Editing a nanobody against a MogA/MoaB family protein

The starting design is a nanobody of 114 residues, and modelling finds no dependable position for it on its target, a MogA/MoaB family molybdenum cofactor biosynthesis protein from the Terrabacteria group. All structures and binding outcomes here are computed estimates that only experiments could confirm.

Target sequence: MRGRRADRLRHDEGHRARDRHRTHLAAREVRGQERRVAPSRHRVAVRAAIITVSTSKSEAGGEGDESGARLAEFAAELGAEIAGREVVADDRALIAERLRHWVDDENCDVVLTTGGTGVAPTDVTPEATCDVIEREAPGIAEAMRAASREHTPHWMLSRGVAGIRGRTLIVNFPGSPRSIDQAGAAIADALPHALELLAGRHGGH

Starting nanobody: QVQLVESGGGLVQAGGSLRLSCAASGSIVSKGRMGWYRQAPGKQRELVAAIFSSGYTNYADSVKGRFTLSRDNAKNTVYLQMNSLKPEDTAVYYCNVTRFGSYWGQGTQVTVSS

The predicted pose of the binder on its target:
């Protein structure tokens, strides 16, 4: 069994040394090593939409939506342009309609939602999301849920989902700013890569 | 364009301390998620610690309580204070900024001798 010791380093080294040095990351392509190592080309900005699902905040005209604000900050700090933010009531058909709008009409690369993901009878964001997506991305939701294990004994009750419609990723976040930080940290490394893959550019260039 | 310059690595005895620095060009430190990753020979690169614009910081389980990540926005620099170092912490440490697209430093070697 001796020659199988693959040198795994190479698969993941992301020794991209290159400026990005030894990284992996797909990201690449590029450029002579010298030029491609750093981000040598202008990237098309990722466009994100933010939807807060909260009946009380919707009835208040959107005032006090701290969770939506935090989610927009999370997307922006990863470099997304915020194409829009809105607050909608816990209504399955309405949520699905607004998800389709941001995907189909506004061509967002990612739609992030917060709220409506627990087990209360009015929590319907996951069902509305499943009405819209074409392919589920369960590993994203699993990582986000697992991130709560250190913070609550009830971490497994979250019902958020993540999935794909067309070239857009839709991700359900929990409903508080602190939970958004926890869940966001769990997927922050993967989210940019997933969006590159969905855009196909990835490859095209 | 973003440049990341790491410093502070070296050889240290087990139980000792090192402080790594990553200076970034521009205002990226205050607006982006920055982190440290490490890669030991024969292993995959792993997240060590990351800090977000909100101040939220997360750490790999293997370093919690021993390593502290902080940032100085005025200097566009993040720091990783590494205390109680173990031989298992031996690796090349990379500074990273993750924005849609990733920016990496060249890496700095940390070697912890027993």
């Amino acid at each position: 069994m001796r020659g199988r010791r693959a040198d795994r380093l190479r698969h993941d080294e992301g020794h991209r040394a290159r400026d990005r040095h030894r990284t992996h990351l797909a990201a690449r392509e590029v450029r002579g090593q010298e030029r491609r190592v750093a981000p040598s080309r202008h990237r098309v900005a990722v466009r994100a939409a933010i939807i807060t699902v909260s009946t009380s905040k919707s009835e208040a005209g959107g005032e006090g939506d701290e969770s939506g604000a935090r989610l927009a900050e999370f997307a922006a700090e990863l470099g997304a342009e915020i194409a829009g933010r809105e607050v909608v009531a816990d209504d399955r058909a309405l949520i699905a309609e607004r998800l389709r709008h941001w995907v189909d009409d506004e061509n967002c690369d990612v739609v992030l939602t917060t709220g409506g993901t627990g087990v209360a009878p009015t929590d319907v964001t996951p069902e509305a999301t499943c009405d819209v997506i074409e392919r589920e991305a369960p590993g994203i939701a699993e990582a986000m849920r697992a991130a709560s294990r250190e913070h609550t004994p009830h971490w497994m009750l979250s019902r958020g989902v993540a999935g794909i419609r067309g070239r857009t990723l839709i991700v359900n976040f929990p409903g508080s700013p602190r939970s958004i930080d926890q869940a966001g940290a769990a997927i922050a490394d993967a989210l940019p890569h997933a969006l590159e893959l969905l855009a196909g550019r990835h490859g095209g260039h | 364009q973003v440049q990341l310059v790491e410093s502070g690595g070296g050889l240290v005895q087990a139980g000792g301390s090192l402080r790594l620095s990553c200076a970034a060009s521009g205002s990226i430190v205050s607006k982006g998620r920055m982190g440290w990753y490490r890669q030991a020979p024969g292993k995959q690169r792993e997240l060590v610690a990351a800090i977000f614009s909100s101040g939220y910081t997360n750490y790999a389980d293997s370093v919690k309580g021993r390593f502290t990540l902080s940032r100085d926005n005025a200097k566009n620099t993040v720091y990783l204070q590494m205390n109680s170092l173990k031989p298992e912490d031996t690796a090349v440490y990379y500074c990273n900024v993750t924005r849609f697209g990733s920016y990496w430093g060249q890496g700095t070697q940390v070697t912890v001798s027993s």

Residues are numbered sequentially along each chain, without an antibody numbering scheme. CDR1, CDR2 and CDR3 are the nanobody's variable loops. Each trial is made from the best design so far, called the baseline, and compared with it.

1. S53->K puts a long, positively charged side chain in place of a small CDR2 serine, which has no identifiable partner on the target. The result is a predicted loss. The variant has no settled position either, so contacts cannot explain the drop, and S53 stays.

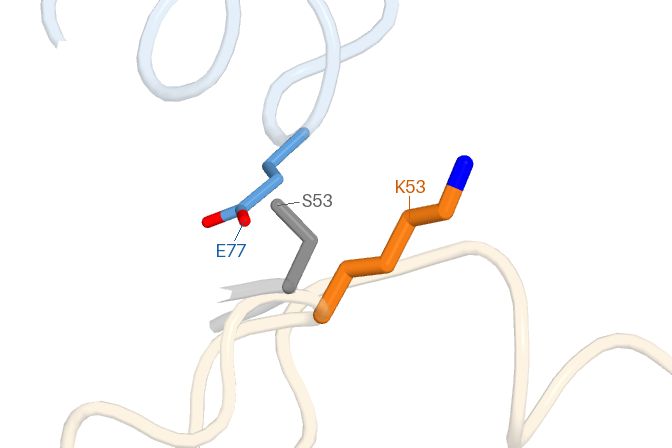
The S53->K edit, with the old side chain in gray, the new one in orange and target residue E77 in blue. Only one of the repeated predictions is pictured each time, with dashes for its possible hydrogen bonds; a bond that most other predictions lack is treated as absent in the text.

2. Y103->W enlarges an aromatic residue in CDR3 whose contacts are likewise unknown. This brings a predicted loss. The broader ring does not give the nanobody a defined place on the target, and the baseline keeps its tyrosine.

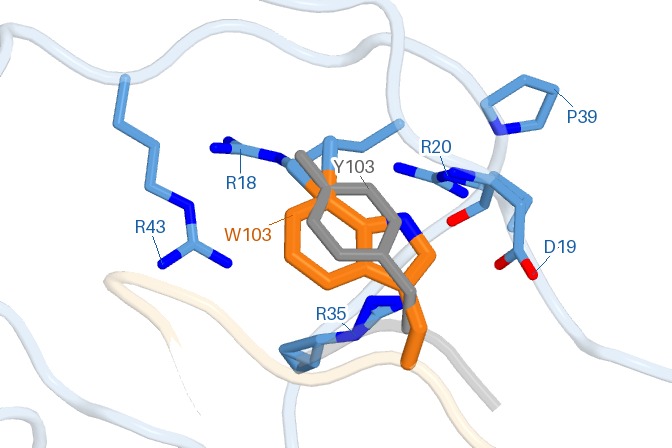
Y103->W, drawn with target residues R18, D19, R20, R35, P39 and R43.

3. F52->P exchanges a CDR2 phenylalanine, with no assignable contacts, for proline. A predicted loss follows, and the edit is dropped. Proline restricts the backbone and may distort the loop, but with the placement still unresolved that is only a guess.

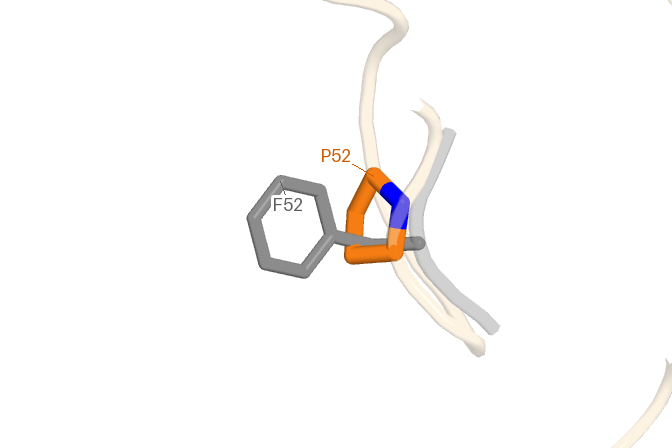
F52->P, with the old binder laid onto the new pose and no target residue near enough to draw.

4. S102->E adds a negative charge to CDR3, replacing a serine with no established partner. It comes out as a predicted loss, so S102 remains. The model is too uncertain to say what the glutamate meets.

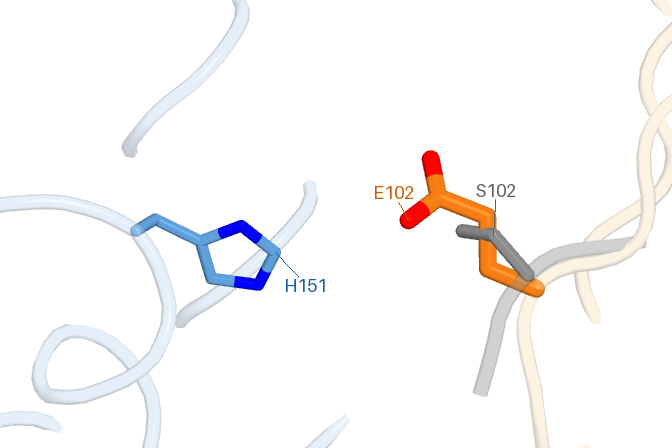
S102->E and target residue H151, with the old binder superimposed on the new pose.

5. F52->K returns to the CDR2 phenylalanine, still without known contacts, and swaps its ring for a flexible, charged chain. Lysine gives a predicted loss and is set aside. Together with proline, it may point to a need for hydrophobic bulk here, though neither variant offers a reliable interface in which to check.

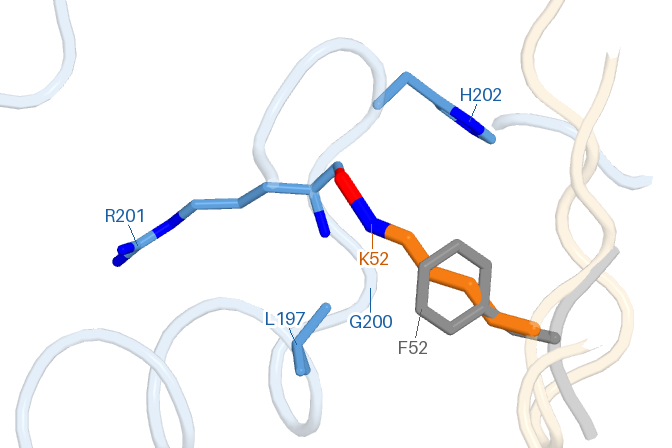
F52->K with target residues L197, G200, R201 and H202, the old binder overlaid on the new pose.

6. S54->K places a positive charge at another CDR2 serine whose surroundings on the target are undefined. The outcome is a predicted loss, and the baseline is unchanged. No trustworthy contacts emerge to suggest a cause.

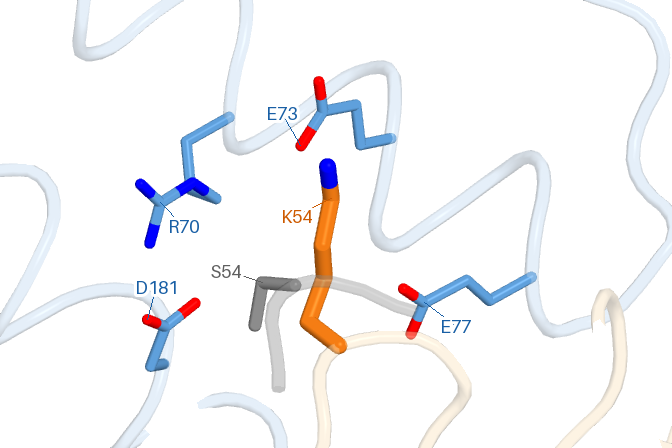
S54->K, shown with target residues R70, E73, E77 and D181.

7. S53->D gives position 53, where the serine has no known partner, a short acidic side chain. This is a predicted loss, and the nanobody's position remains uncertain. Both charges have now fared worse than serine, so the retained S53 may benefit from being small and neutral.

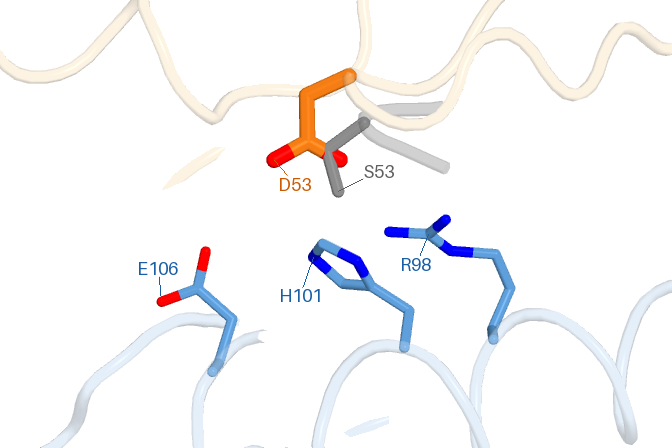
S53->D with target residues R98, H101 and E106, the old binder laid onto the new pose.

8. Y56->S removes an aromatic ring from CDR2 while keeping a hydroxyl group. What the tyrosine touches in the baseline cannot be determined. The edit registers a predicted loss and is discarded, with no stable placement to show why.

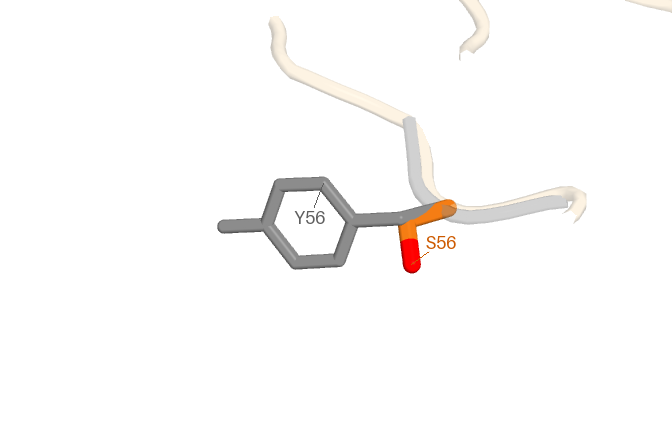
Y56->S, with the old binder overlaid on the new pose and no target residue within drawing range.

9. T98->L replaces a short, partly polar CDR3 residue, also without assignable contacts, with a longer hydrophobic one. The design makes a predicted gain and becomes the baseline. For the first time the nanobody has a credible position, with L98 resting against target residues L78, A188, D189 and P192. These come from two helical stretches and, apart from the aspartate, form a nonpolar patch. Leucine probably reaches and covers this patch better than threonine can, giving the loop an anchor.

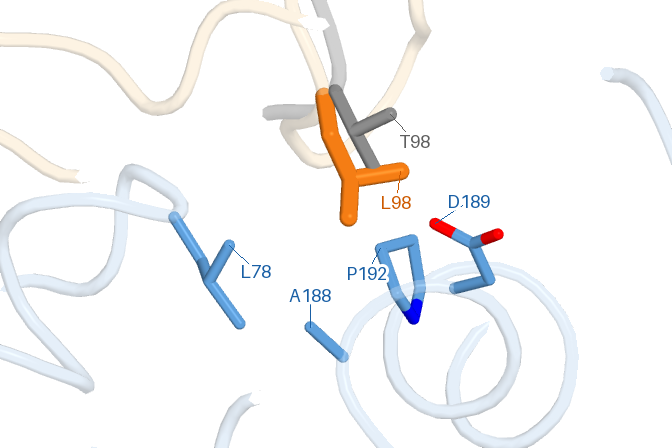
T98->L among target residues L78, A188, D189 and P192.

10. F100->L trades a CDR3 aromatic ring for a smaller aliphatic side chain. In the baseline, F100 nestles among target residues V46, L78, G79, A80, L191, P192 and L195, and its backbone forms a hydrogen bond with the backbone of target L78. The predicted loss is large, so F100 stays. The variant no longer has a defined position on the target. Hydrophobic character alone seems insufficient here: the broad, flat ring likely fills the space between the target's helices and neighboring loops in a way that leucine cannot.

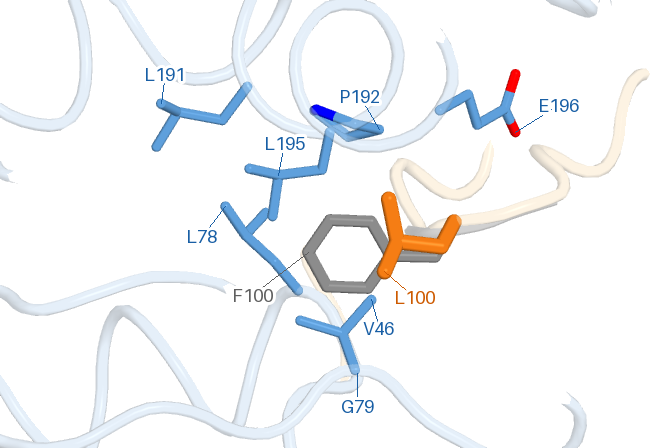
F100->L, with the variant laid onto the earlier design's pose beside target residues V46, L78, G79, L191, P192, L195 and E196.

11. L98->S puts a small polar residue where leucine lies against target L78, A188, D189 and P192. Serine produces a predicted loss, and L98 is kept. The placement becomes uncertain again, as it is with threonine, which supports the idea that a short side chain with a hydroxyl leaves this mostly greasy patch poorly covered.

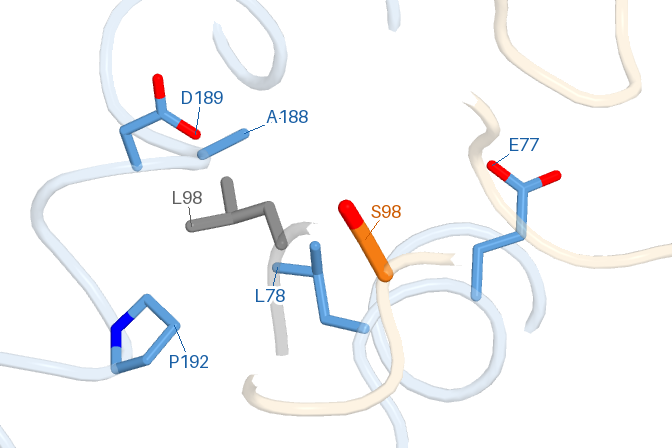
L98->S, drawn with target residues E77, L78, A188, D189 and P192.

12. G32->S adds a small side chain to a CDR1 glycine that only grazes target E77. The result is a predicted gain, and S32 joins L98 in the baseline. The serine's contact with E77 is just as marginal, and the neighboring binder residue R33 stops packing against that glutamate, so the contacts do not account for the gain. One possibility is that serine, being less flexible than glycine, steadies the loop.

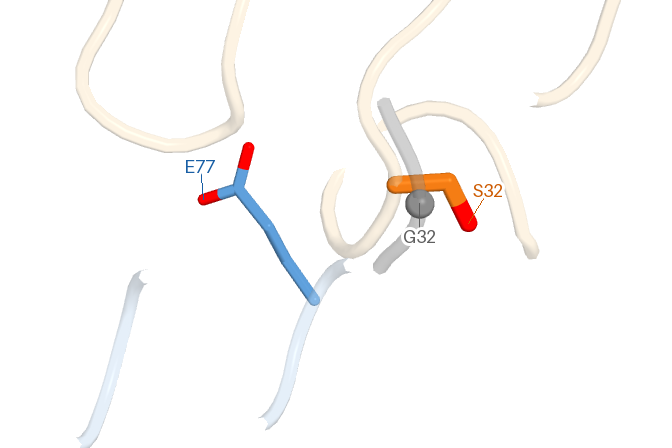
G32->S next to target residue E77.

13. R33->P substitutes proline for the CDR1 arginine that forms a salt bridge with target D189. A large predicted loss follows, and the baseline keeps R33. The variant cannot be placed reliably. Proline removes the positive charge and also constrains the backbone, so the cause could be the missing salt bridge, a distorted loop or both.

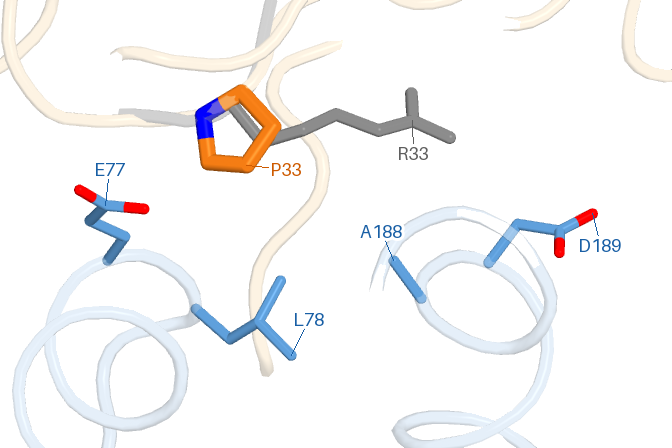
R33->P, shown with target residues E77, L78, A188 and D189.

14. L98->V shortens the side chain that meets target L78, A188, D189 and P192 while keeping it hydrophobic. Valine brings a large predicted loss and is not carried forward. The nanobody again lacks a clear position. Since valine, threonine and serine all trail leucine, polarity cannot be the whole explanation. All three are shorter, which suggests that reach matters at this position.

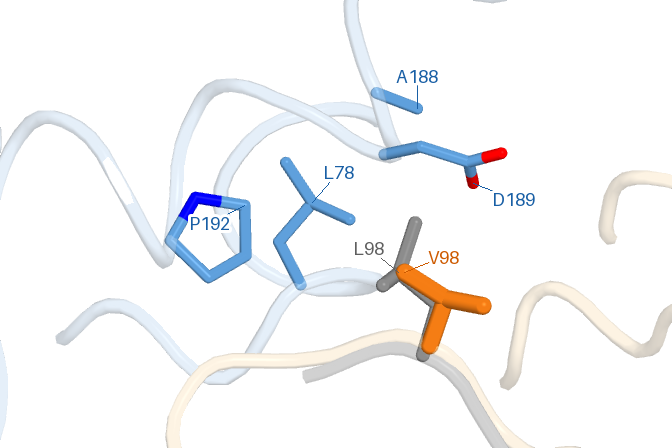
L98->V beside target residues L78, A188, D189 and P192.

15. F52->L puts a smaller hydrophobic residue in place of the CDR2 phenylalanine, which in the current baseline lies against target F74, E77, A185 and A188. This yields a predicted gain, and L52 enters the baseline. The nanobody shifts on the target, with L52 still touching F74 and E77 but meeting D181 instead of the two alanines. Its neighbors also engage: binder S53 forms a hydrogen bond to target R70 and packs against E77, while binder S54 forms a hydrogen bond to target D181. Leucine may preserve nonpolar contact while letting the serines approach their partners. Proline and lysine would be poorer matches for that role, although both were tested on the starting design.

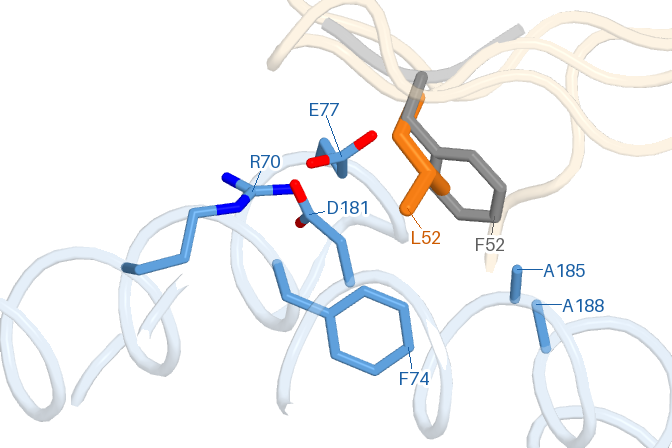
F52->L, drawn with target residues R70, F74, E77, D181, A185 and A188.

16. R99->W replaces a CDR3 arginine that leans on target L78 with a large aromatic residue. Predicted binding is essentially unchanged, and the baseline keeps R99. The nanobody shifts, with W99 lying against target L78 and G79 and making a hydrogen bond to the backbone of E77. The added contacts bring no clear benefit, perhaps because the shift or the removal of a positive charge offsets them.

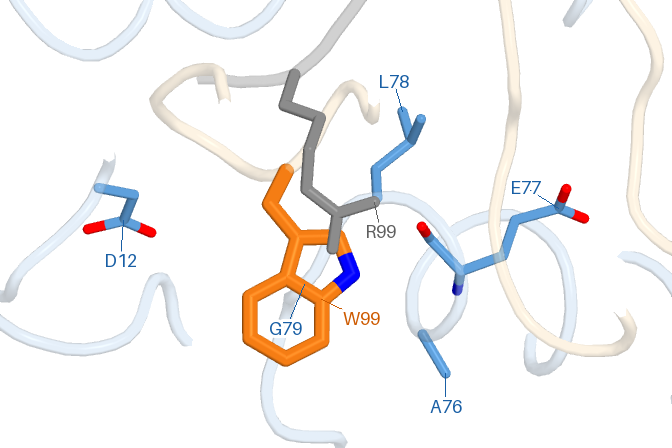
R99->W with target residues D12, A76, E77, L78 and G79.

The best design overall is the one from trial 15, carrying G32->S/F52->L/T98->L. It shows a large predicted gain over the start, and its modelled interface is moderately certain.

Final nanobody: QVQLVESGGGLVQAGGSLRLSCAASGSIVSKSRMGWYRQAPGKQRELVAAILSSGYTNYADSVKGRFTLSRDNAKNTVYLQMNSLKPEDTAVYYCNVLRFGSYWGQGTQVTVSS

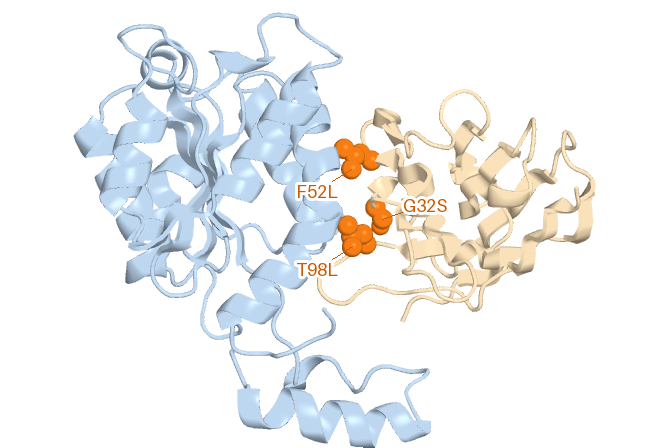
The whole final complex, with the target in pale blue, the binder in pale orange and the side chains that differ from the start as orange spheres.

On this target, the predictions favor a binder that covers the nonpolar surface around target L78, A188, L191, P192 and L195 with well-fitted CDR3 side chains. That means leucine at binder position 98, apparently for its reach, and phenylalanine at 100, with its backbone hydrogen bonded to target L78. Position 99 between them is more tolerant, accepting arginine or tryptophan about equally.

Around this core, the predictions favor a medium-sized hydrophobic residue at binder position 52, against target F74, and small neutral hydrogen-bonding residues at 53 and 54, facing target R70, E77 and D181. In CDR1 they favor serine over glycine at 32, and arginine at 33 opposite target D189. Binder Y56 lies along target D181, Q182 and A185 and forms a hydrogen bond to H151. The framework adds a hydrogen bond from binder Y37 to target D189 and a salt bridge from binder K64 to target E150, though no trial tests either.

The changes most strongly disfavored in the predictions are shortening binder L98 to valine, replacing the ring of F100 with leucine and putting proline at 33. Small polar residues at 98 are also best avoided. The evidence is weaker against charges at 52, 53, 54 or 102, proline at 52, serine at 56 and tryptophan at 103, because those predicted losses come from designs with no settled position on the target.